Side-chain replacements in a nanobody against an S24 family peptidase

The target is an S24 family peptidase from Paraburkholderia, possibly a single domain of it: MTERYLSFPMPNNDMRPRIKAGEAVIYDTQGGAEPGDDVVIELVDGGFIVRELIARTDDGFRLKSYAPSAVGALPTARVAAVYPVVARARPAFMKEIEANQGVQS

The starting nanobody, numbered sequentially like the target, was: QVQLVESGGGLVRPGGSLRLSCAASGSTFGILTMGWYRQAPGKQRELVARITIHGTINYADSVKGRFTISRDNAKNAVYLQMNSLKPEDTAVYYCNAIRFGYGEKEYWGQGTQVTVSS

Co-folded model of the target and the binder:
Amino acid sequence: MTERYLSFPMPNNDMRPRIKAGEAVIYDTQGGAEPGDDVVIELVDGGFIVRELIARTDDGFRLKSYAPSAVGALPTARVAAVYPVVARARPAFMKEIEANQGVQS
Amino acid sequence: QVQLVESGGGLVRPGGSLRLSCAASGSTFGILTMGWYRQAPGKQRELVARITIHGTINYADSVKGRFTISRDNAKNAVYLQMNSLKPEDTAVYYCNAIRFGYGEKEYWGQGTQVTVSS
């Protein structure tokens, strides 16, 4: 089965009201993220965070949260990958979609 | 609830090899990171290796070059190939999984004993 689109439940309310804690965050592991996208950021230490991508800079990324509203910088050296969020969904919907595609998770 | 089941531990001579396996079952949605920790008697549990669903790996310095972690995402399984084993590697090895998401949780297996002795 392809692993192009993956998901996990949103860990907190930092992106509320755009994405609420507990909602499935669906992201494209093969897509390029652009400024304005919500993004999943994989950190080199194995962590993940969800933010809006404001800009790529020479030495990192400018990222925005919404609750609280804040823009910060994240150095390139801390980032393993940046993936665009393509959708949010109820967790139950994700289970239904995966079952209909013959994929179990 | 996530259940983690380890296997592959045992007794081995110094310089030998073992391969640990761990499979996650149950509600595995949001499990993006899996790994192995170990605890020797009288010591704190320490990270050995972890791997994300995307293949990003971190090793403890003491095992770099000797241990290899790998992951089968379709099975939610993680493996630890342990080569060039030393007496200092003697410990109970625990599988670990992290559910990212609301109410983020760590899950632990029951542990498997690895003993490196002459």

All structures and binding effects here are computed estimates that only experiments could confirm.

1. The starting design served as the template for F29S, in CDR1, where Phe29 lay against target Ser7, Phe8 and Pro9. The variant was predicted to bind about equally well and was not kept. Ser29 only grazed target Pro9, and the binder's CDR2 lost packing on target Val44 and Asp45. The contacts do not explain why these losses cost so little.

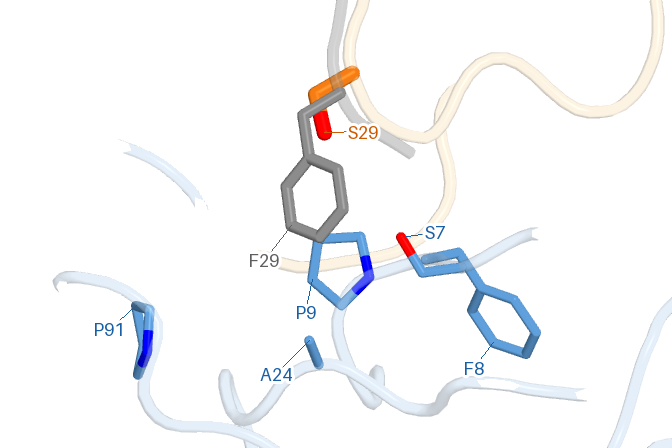
F29S near target Ser7, Phe8 and Pro9, with the old side chain gray, the new one orange and target residues blue. Each close-up shows one of several predicted models, with close polar atoms joined by dashes; the description keeps to bonds found in a majority of the models.

2. N58Y replaced a CDR2 asparagine that hydrogen-bonded to the backbone of target Val44 and rested against target Asp45. Predicted binding was worse, and the template stayed. No reliable binding pose emerged. The long tyrosine ring may have been unable to reproduce the short amide's bond to this target loop.

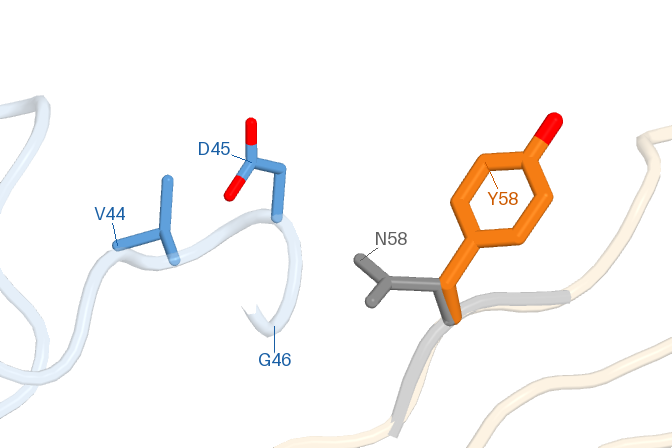
N58Y beside target Val44, Asp45 and Gly46.

3. T28P altered a CDR1 threonine that had no consistent contact with the target. The variant was predicted to bind worse and was dropped. Its placement was uncertain, and no direct contact accounts for the loss. Proline restricts the backbone and lacks an amide hydrogen, so it may have distorted the loop.

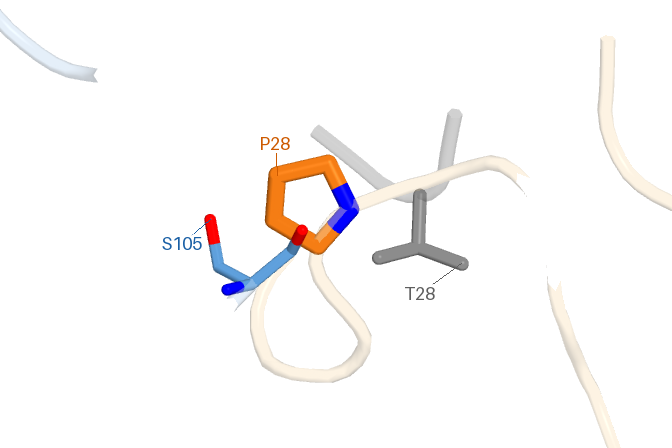
T28P with target Ser105.

4. This round combined T52L and I53E in CDR2 with Y102M in CDR3. Thr52 had hydrogen-bonded to target Glu42 and packed against target Gly46 and Phe48, while Ile53 touched target Leu6 and Tyr102 touched target Ala21. The trio was predicted to bind worse and was set aside, with no dependable pose. Losing the hydroxyl and adding a negative charge near target Glu42 could both have hurt, but their effects cannot be separated.

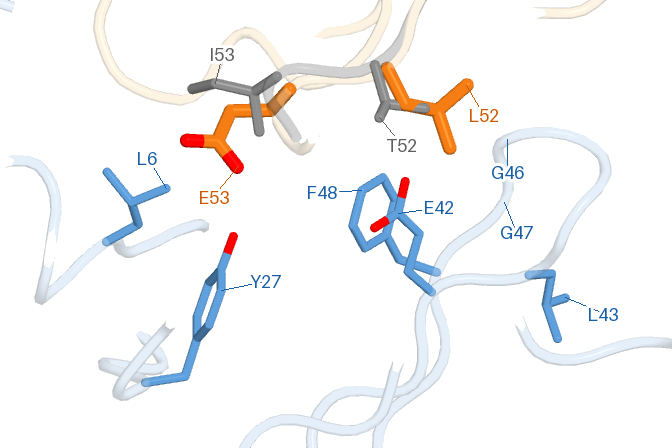
T52L and I53E among target Leu6, Tyr27, Glu42 and Phe48.

5. R50S in CDR2 came with F100L and G101R in CDR3. Arg50 had bonded to the backbone of target Asp45, Phe100 had rested on target Phe48, and Gly101 had brushed target Pro9, Met10 and Pro11. Worse binding was predicted, leaving the template unchanged. The complex could not be modelled with confidence. Serine's shorter reach and the missing aromatic ring are both plausible causes.

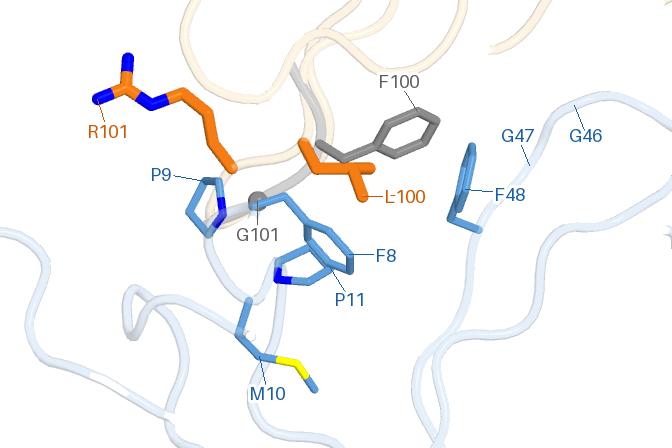
F100L and G101R near target Phe8, Pro9, Pro11 and Phe48.

6. G101I changed only that CDR3 glycine, with its faint contacts to target Pro9 through Pro11. Predicted binding was essentially unchanged, so the template stood. Ile101 packed against target Pro9, and binder Gly103 gained a backbone-to-backbone hydrogen bond with target Pro11, while binder Asn58 lost its packing on target Asp45. There seemed to be room for a side chain here, but little reward.

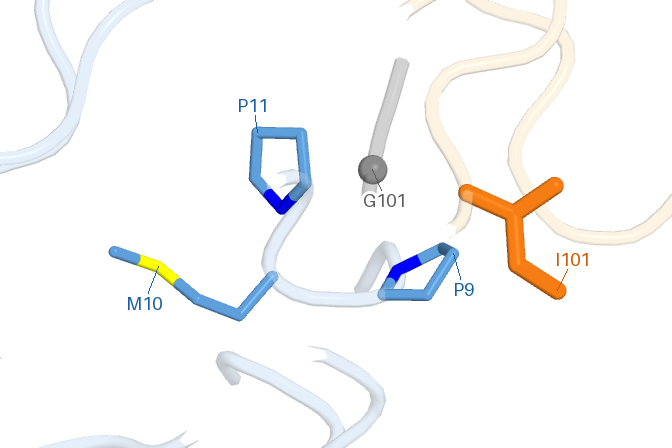
G101I beside target Pro9, Met10 and Pro11.

7. H54N replaced a CDR2 histidine that hydrogen-bonded to target Tyr27 and packed against target Tyr27, Thr29, Glu42, Phe48 and Tyr83. This variant was predicted to bind worse and was discarded. It had no trustworthy pose. Asparagine can still form hydrogen bonds, but it probably offered too little nonpolar surface to a site lined with aromatic rings.

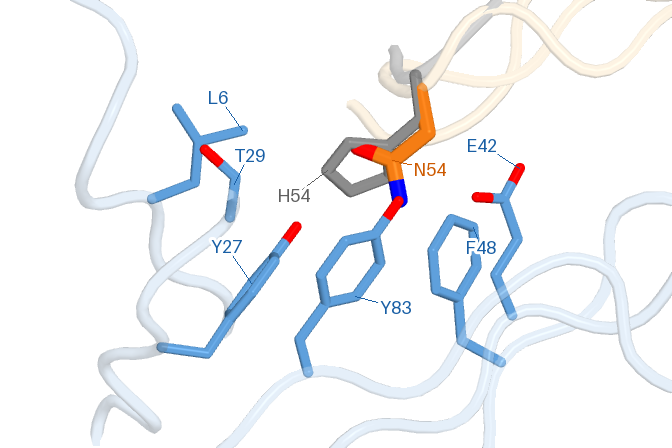
H54N among target Tyr27, Glu42, Phe48 and Tyr83.

8. G30T added a side chain in CDR1, where Gly30 had lightly touched target Phe8 and Pro9. The prediction was for worse binding, and the glycine stayed. No clear pose was found. A branched side chain may have crowded the target strand or disfavored a backbone shape that glycine allows.

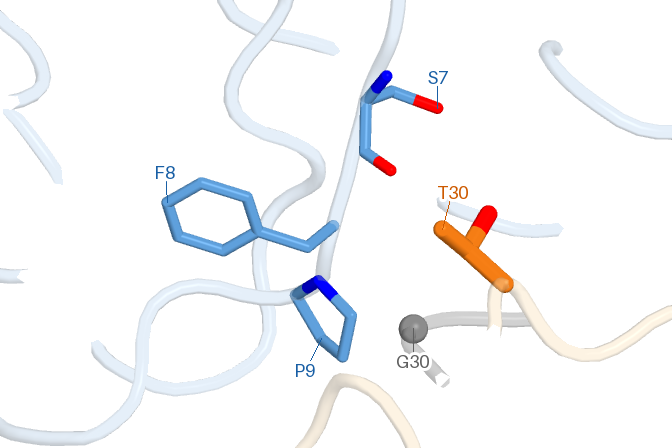
G30T next to target Ser7, Phe8 and Pro9.

9. T52S removed a methyl group from the CDR2 threonine that bonded to target Glu42 and lay against target Gly46 and Phe48. The variant was predicted to bind much like the template and was not adopted. Ser52 kept the hydrogen bond but lost the packing. Binder His54 and Thr56 gained contacts with target Glu42, while packing on target Val44 and Asp45 disappeared. The hydroxyl thus seemed to matter more than the methyl.

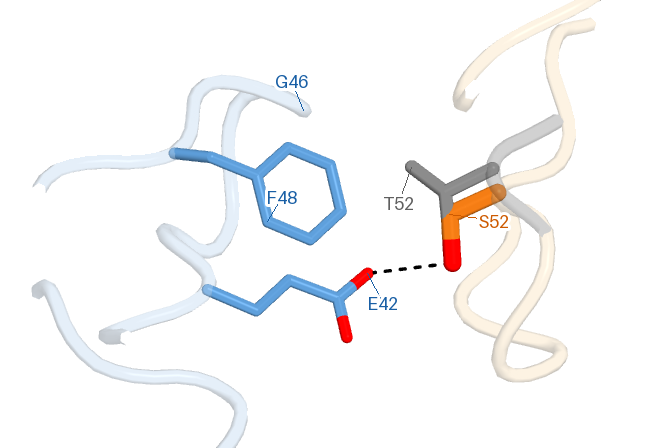
T52S with target Glu42, Gly46 and Phe48.

10. G30E returned to the CDR1 glycine that skimmed target Phe8 and Pro9. It was predicted to bind worse and was not retained. The binding geometry was unresolved. As with threonine, crowding or lost backbone freedom may be responsible, and these nonpolar neighbors offer nothing to balance a charge.

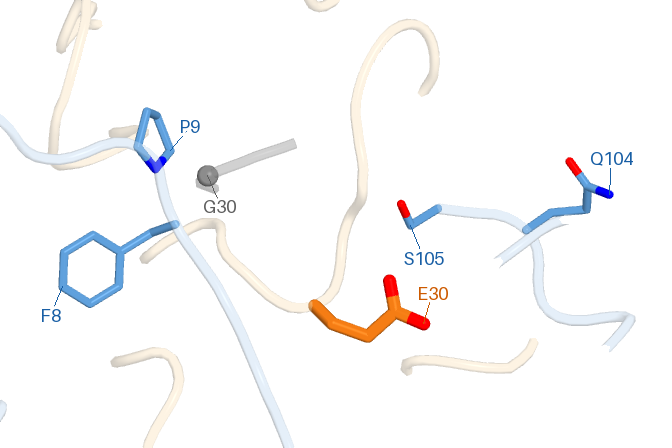
G30E near target Phe8, Pro9, Gln104 and Ser105.

11. F29I, I53R and F100L changed one residue in each CDR. Phe29 had covered target Ser7 through Pro9, Ile53 had touched target Leu6, and Phe100 had met target Phe48. Together they were predicted to bind worse, so the template remained. No convincing pose formed. Two rings were lost and a charge was added beside nonpolar surface, but no single replacement can be blamed.

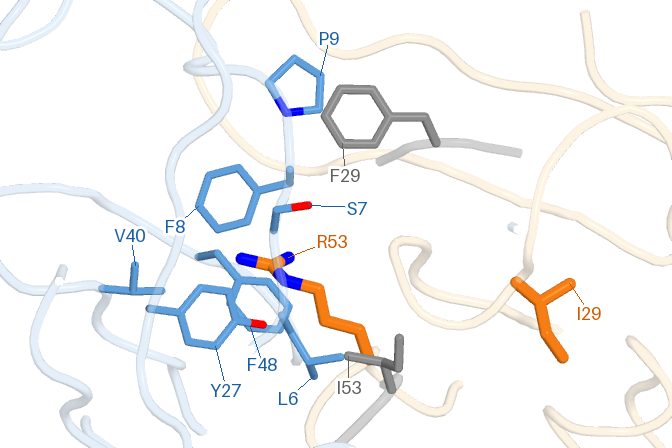
F29I and I53R along target Leu6, Ser7, Phe8 and Pro9.

12. T56K replaced a CDR2 threonine that hydrogen-bonded to target Glu42 and touched target Val44. Binding was predicted to be worse, and the threonine was kept. The variant could not be placed reliably. Lysine near glutamate looks attractive, but its long, flexible chain may have overshot a partner that a short hydroxyl already reached.

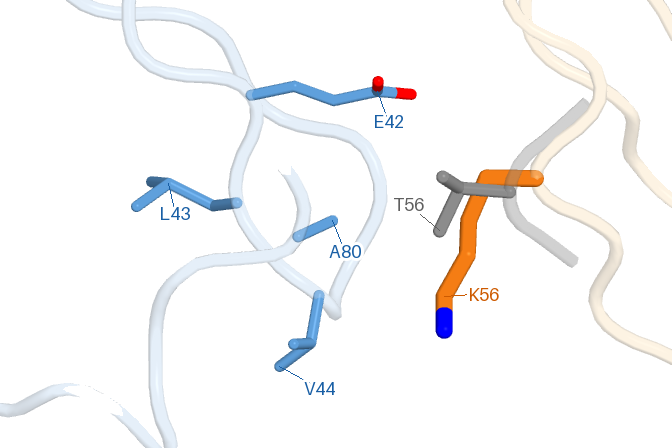
T56K beside target Glu42, Leu43 and Val44.

13. L32M exchanged a CDR1 leucine that rested on target Phe8 and Phe48. The variant was predicted to bind far better and became the template. Met32 itself made no consistent target contact, but neighboring Ile31 now packed against target Leu6, Phe8 and Phe48. The unbranched methionine may have let the loop settle differently on this hydrophobic patch, although the contacts do not fully explain so large a gain.

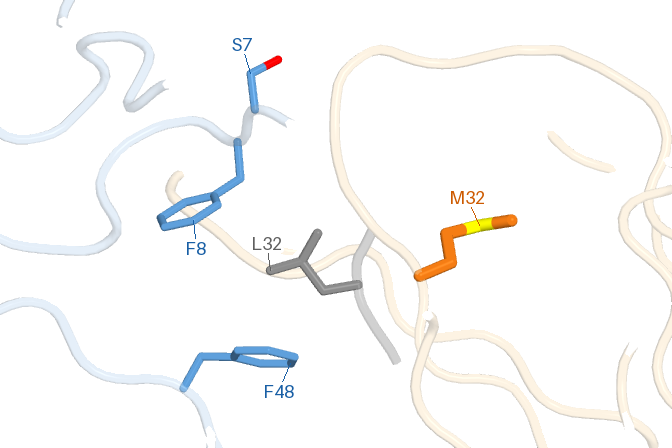
L32M near target Ser7, Phe8 and Phe48.

14. F29W enlarged the CDR1 ring that, in the new template, touched target Ser7, Phe8, Pro9, Ala24 and Met94. This design was predicted to bind better and was carried forward. Trp29 kept those contacts, reached target Glu98, and hydrogen-bonded to target Ser7, including its backbone. Binder Met32 took over from Ile31 on target Phe8 and Phe48, Ile31 also left target Leu6, and binder His54 bonded to target Glu42. The indole probably helped by offering both a broader surface and a hydrogen-bond donor.

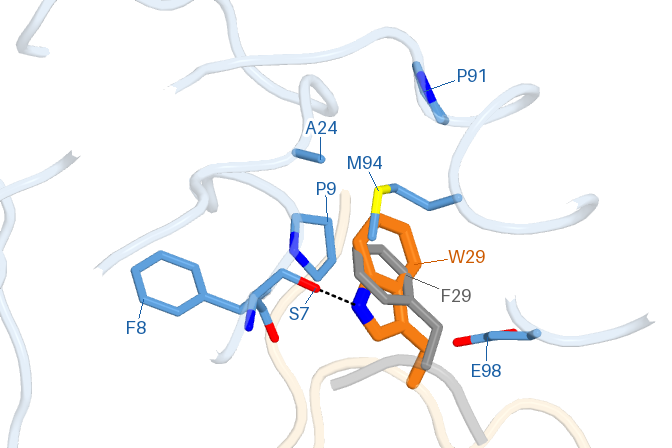
F29W among target Ser7, Phe8, Pro9, Met94 and Glu98.

15. W29F, M32N and G101F were made together. Trp29 had bonded to target Ser7 and spanned the adjoining strand and helix, Met32 had covered target Phe8 and Phe48, and Gly101 had grazed target Pro9 through Pro11. Far worse binding was predicted, and the template held. No credible pose remained. Reversing the tryptophan gain likely contributed, and a polar amide may have suited the two target rings poorly, though this round isolated neither effect.

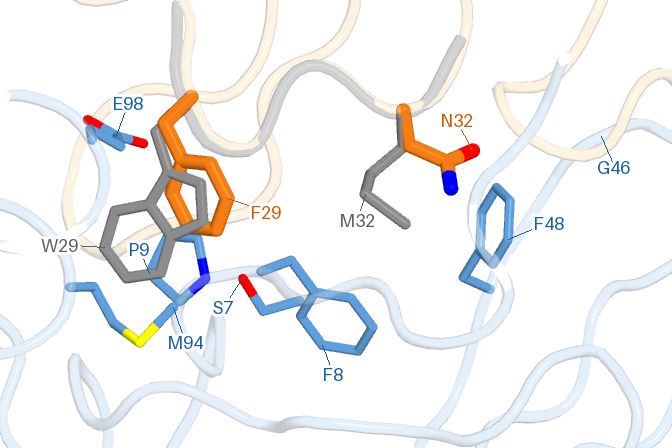
W29F and M32N near target Ser7, Phe8, Pro9 and Phe48.

16. W29A, G30S and G101R replaced the same broadly packed tryptophan and the two glycines that lightly touched the target around Pro9. The combination was predicted to bind far worse and was dropped. Ala29 contacted only target Glu98, Ser30 packed against target Phe8, and Arg101 touched as faintly as glycine had. In CDR2, Ile53 left target Leu6 and His54 lost its bond to target Glu42, while Asn58 regained target Asp45. Losing the indole is the likeliest cause, though the other replacements may share responsibility.

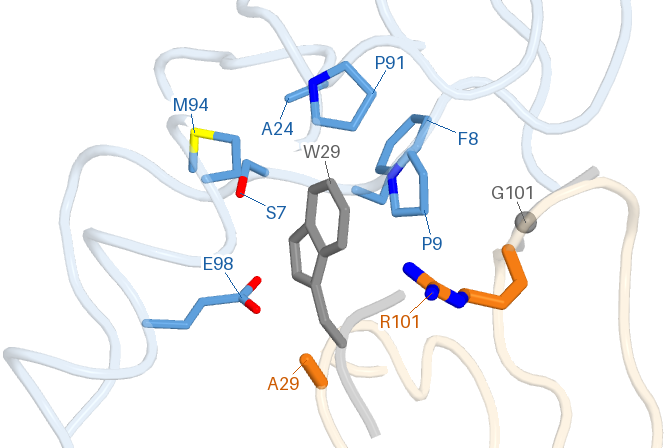
W29A and G101R with target Ser7, Phe8, Pro9 and Glu98.

17. T33L in CDR1 accompanied I53Q and H54V in CDR2. Thr33 had bonded to the backbone of target Gly46, and Ile53 had touched target Leu6. His54 had bonded to target Tyr27 and Glu42 and packed against them and target Phe48 and Tyr83. The variant was predicted to bind better and became the template. Leu33 only brushed target Gly46. Gln53 kept target Leu6 and hydrogen-bonded to target Tyr27 and the Ser7 backbone, while Val54 nestled among target Leu6, Tyr27, Phe48 and Tyr83. Binder Arg50 gained a bond to the target Val44 backbone, and Trp29 reached target Pro91 but lost its Ser7 backbone bond and packing. Glutamine may have assumed the polar role while valine filled the aromatic site, but the gain belongs to the three replacements jointly.

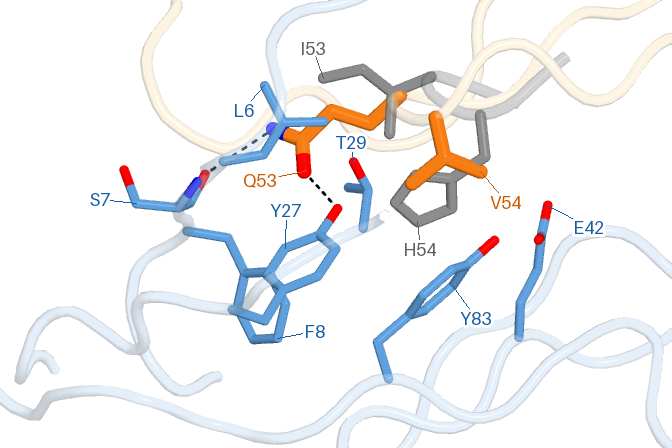
H54V and I53Q among target Leu6, Ser7, Tyr27 and Tyr83.

The best design overall carried F29W, L32M, T33L, I53Q and H54V, had a confidently modelled interface, and was predicted to bind far better than the start: QVQLVESGGGLVRPGGSLRLSCAASGSTWGIMLMGWYRQAPGKQRELVARITQVGTINYADSVKGRFTISRDNAKNAVYLQMNSLKPEDTAVYYCNAIRFGYGEKEYWGQGTQVTVSS

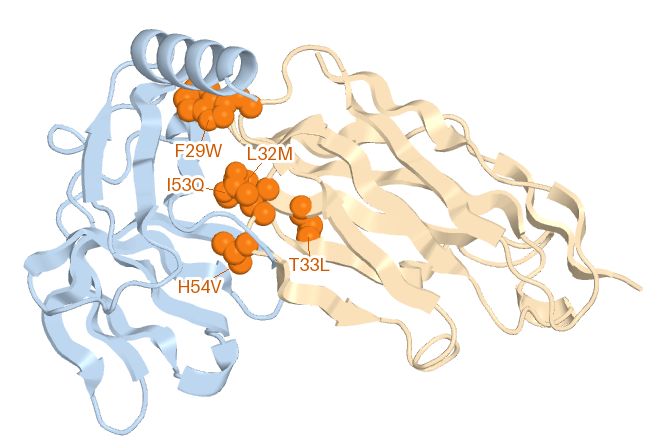
The final complex, with the target pale blue, the binder pale orange and side chains that differ from the start as orange spheres.

The predictions favor a binder that covers the target's hydrophobic patch around Phe8 and Phe48, with hydrogen bonds at its edges. In CDR1, they favor tryptophan at 29, reaching from target Ser7 and Pro9 to Pro91 and Met94, and flexible, nonpolar methionine at 32. In CDR2, they favor short hydroxyl side chains at 52 and 56 for target Glu42, and glutamine at 53 paired with valine at 54 for the site around target Leu6, Tyr27 and Tyr83. Binder Arg50 met the target's Val44–Asp45 loop, while Phe100, Tyr102 and the Gly103 backbone completed the interface in CDR3, though none of these four was tested alone.

The predictions argue against proline at binder position 28, threonine or glutamate at 30, asparagine at 54, lysine at 56 and tyrosine at 58. They also discourage combinations that remove Trp29, and they offer no clear benefit from a side chain at 101.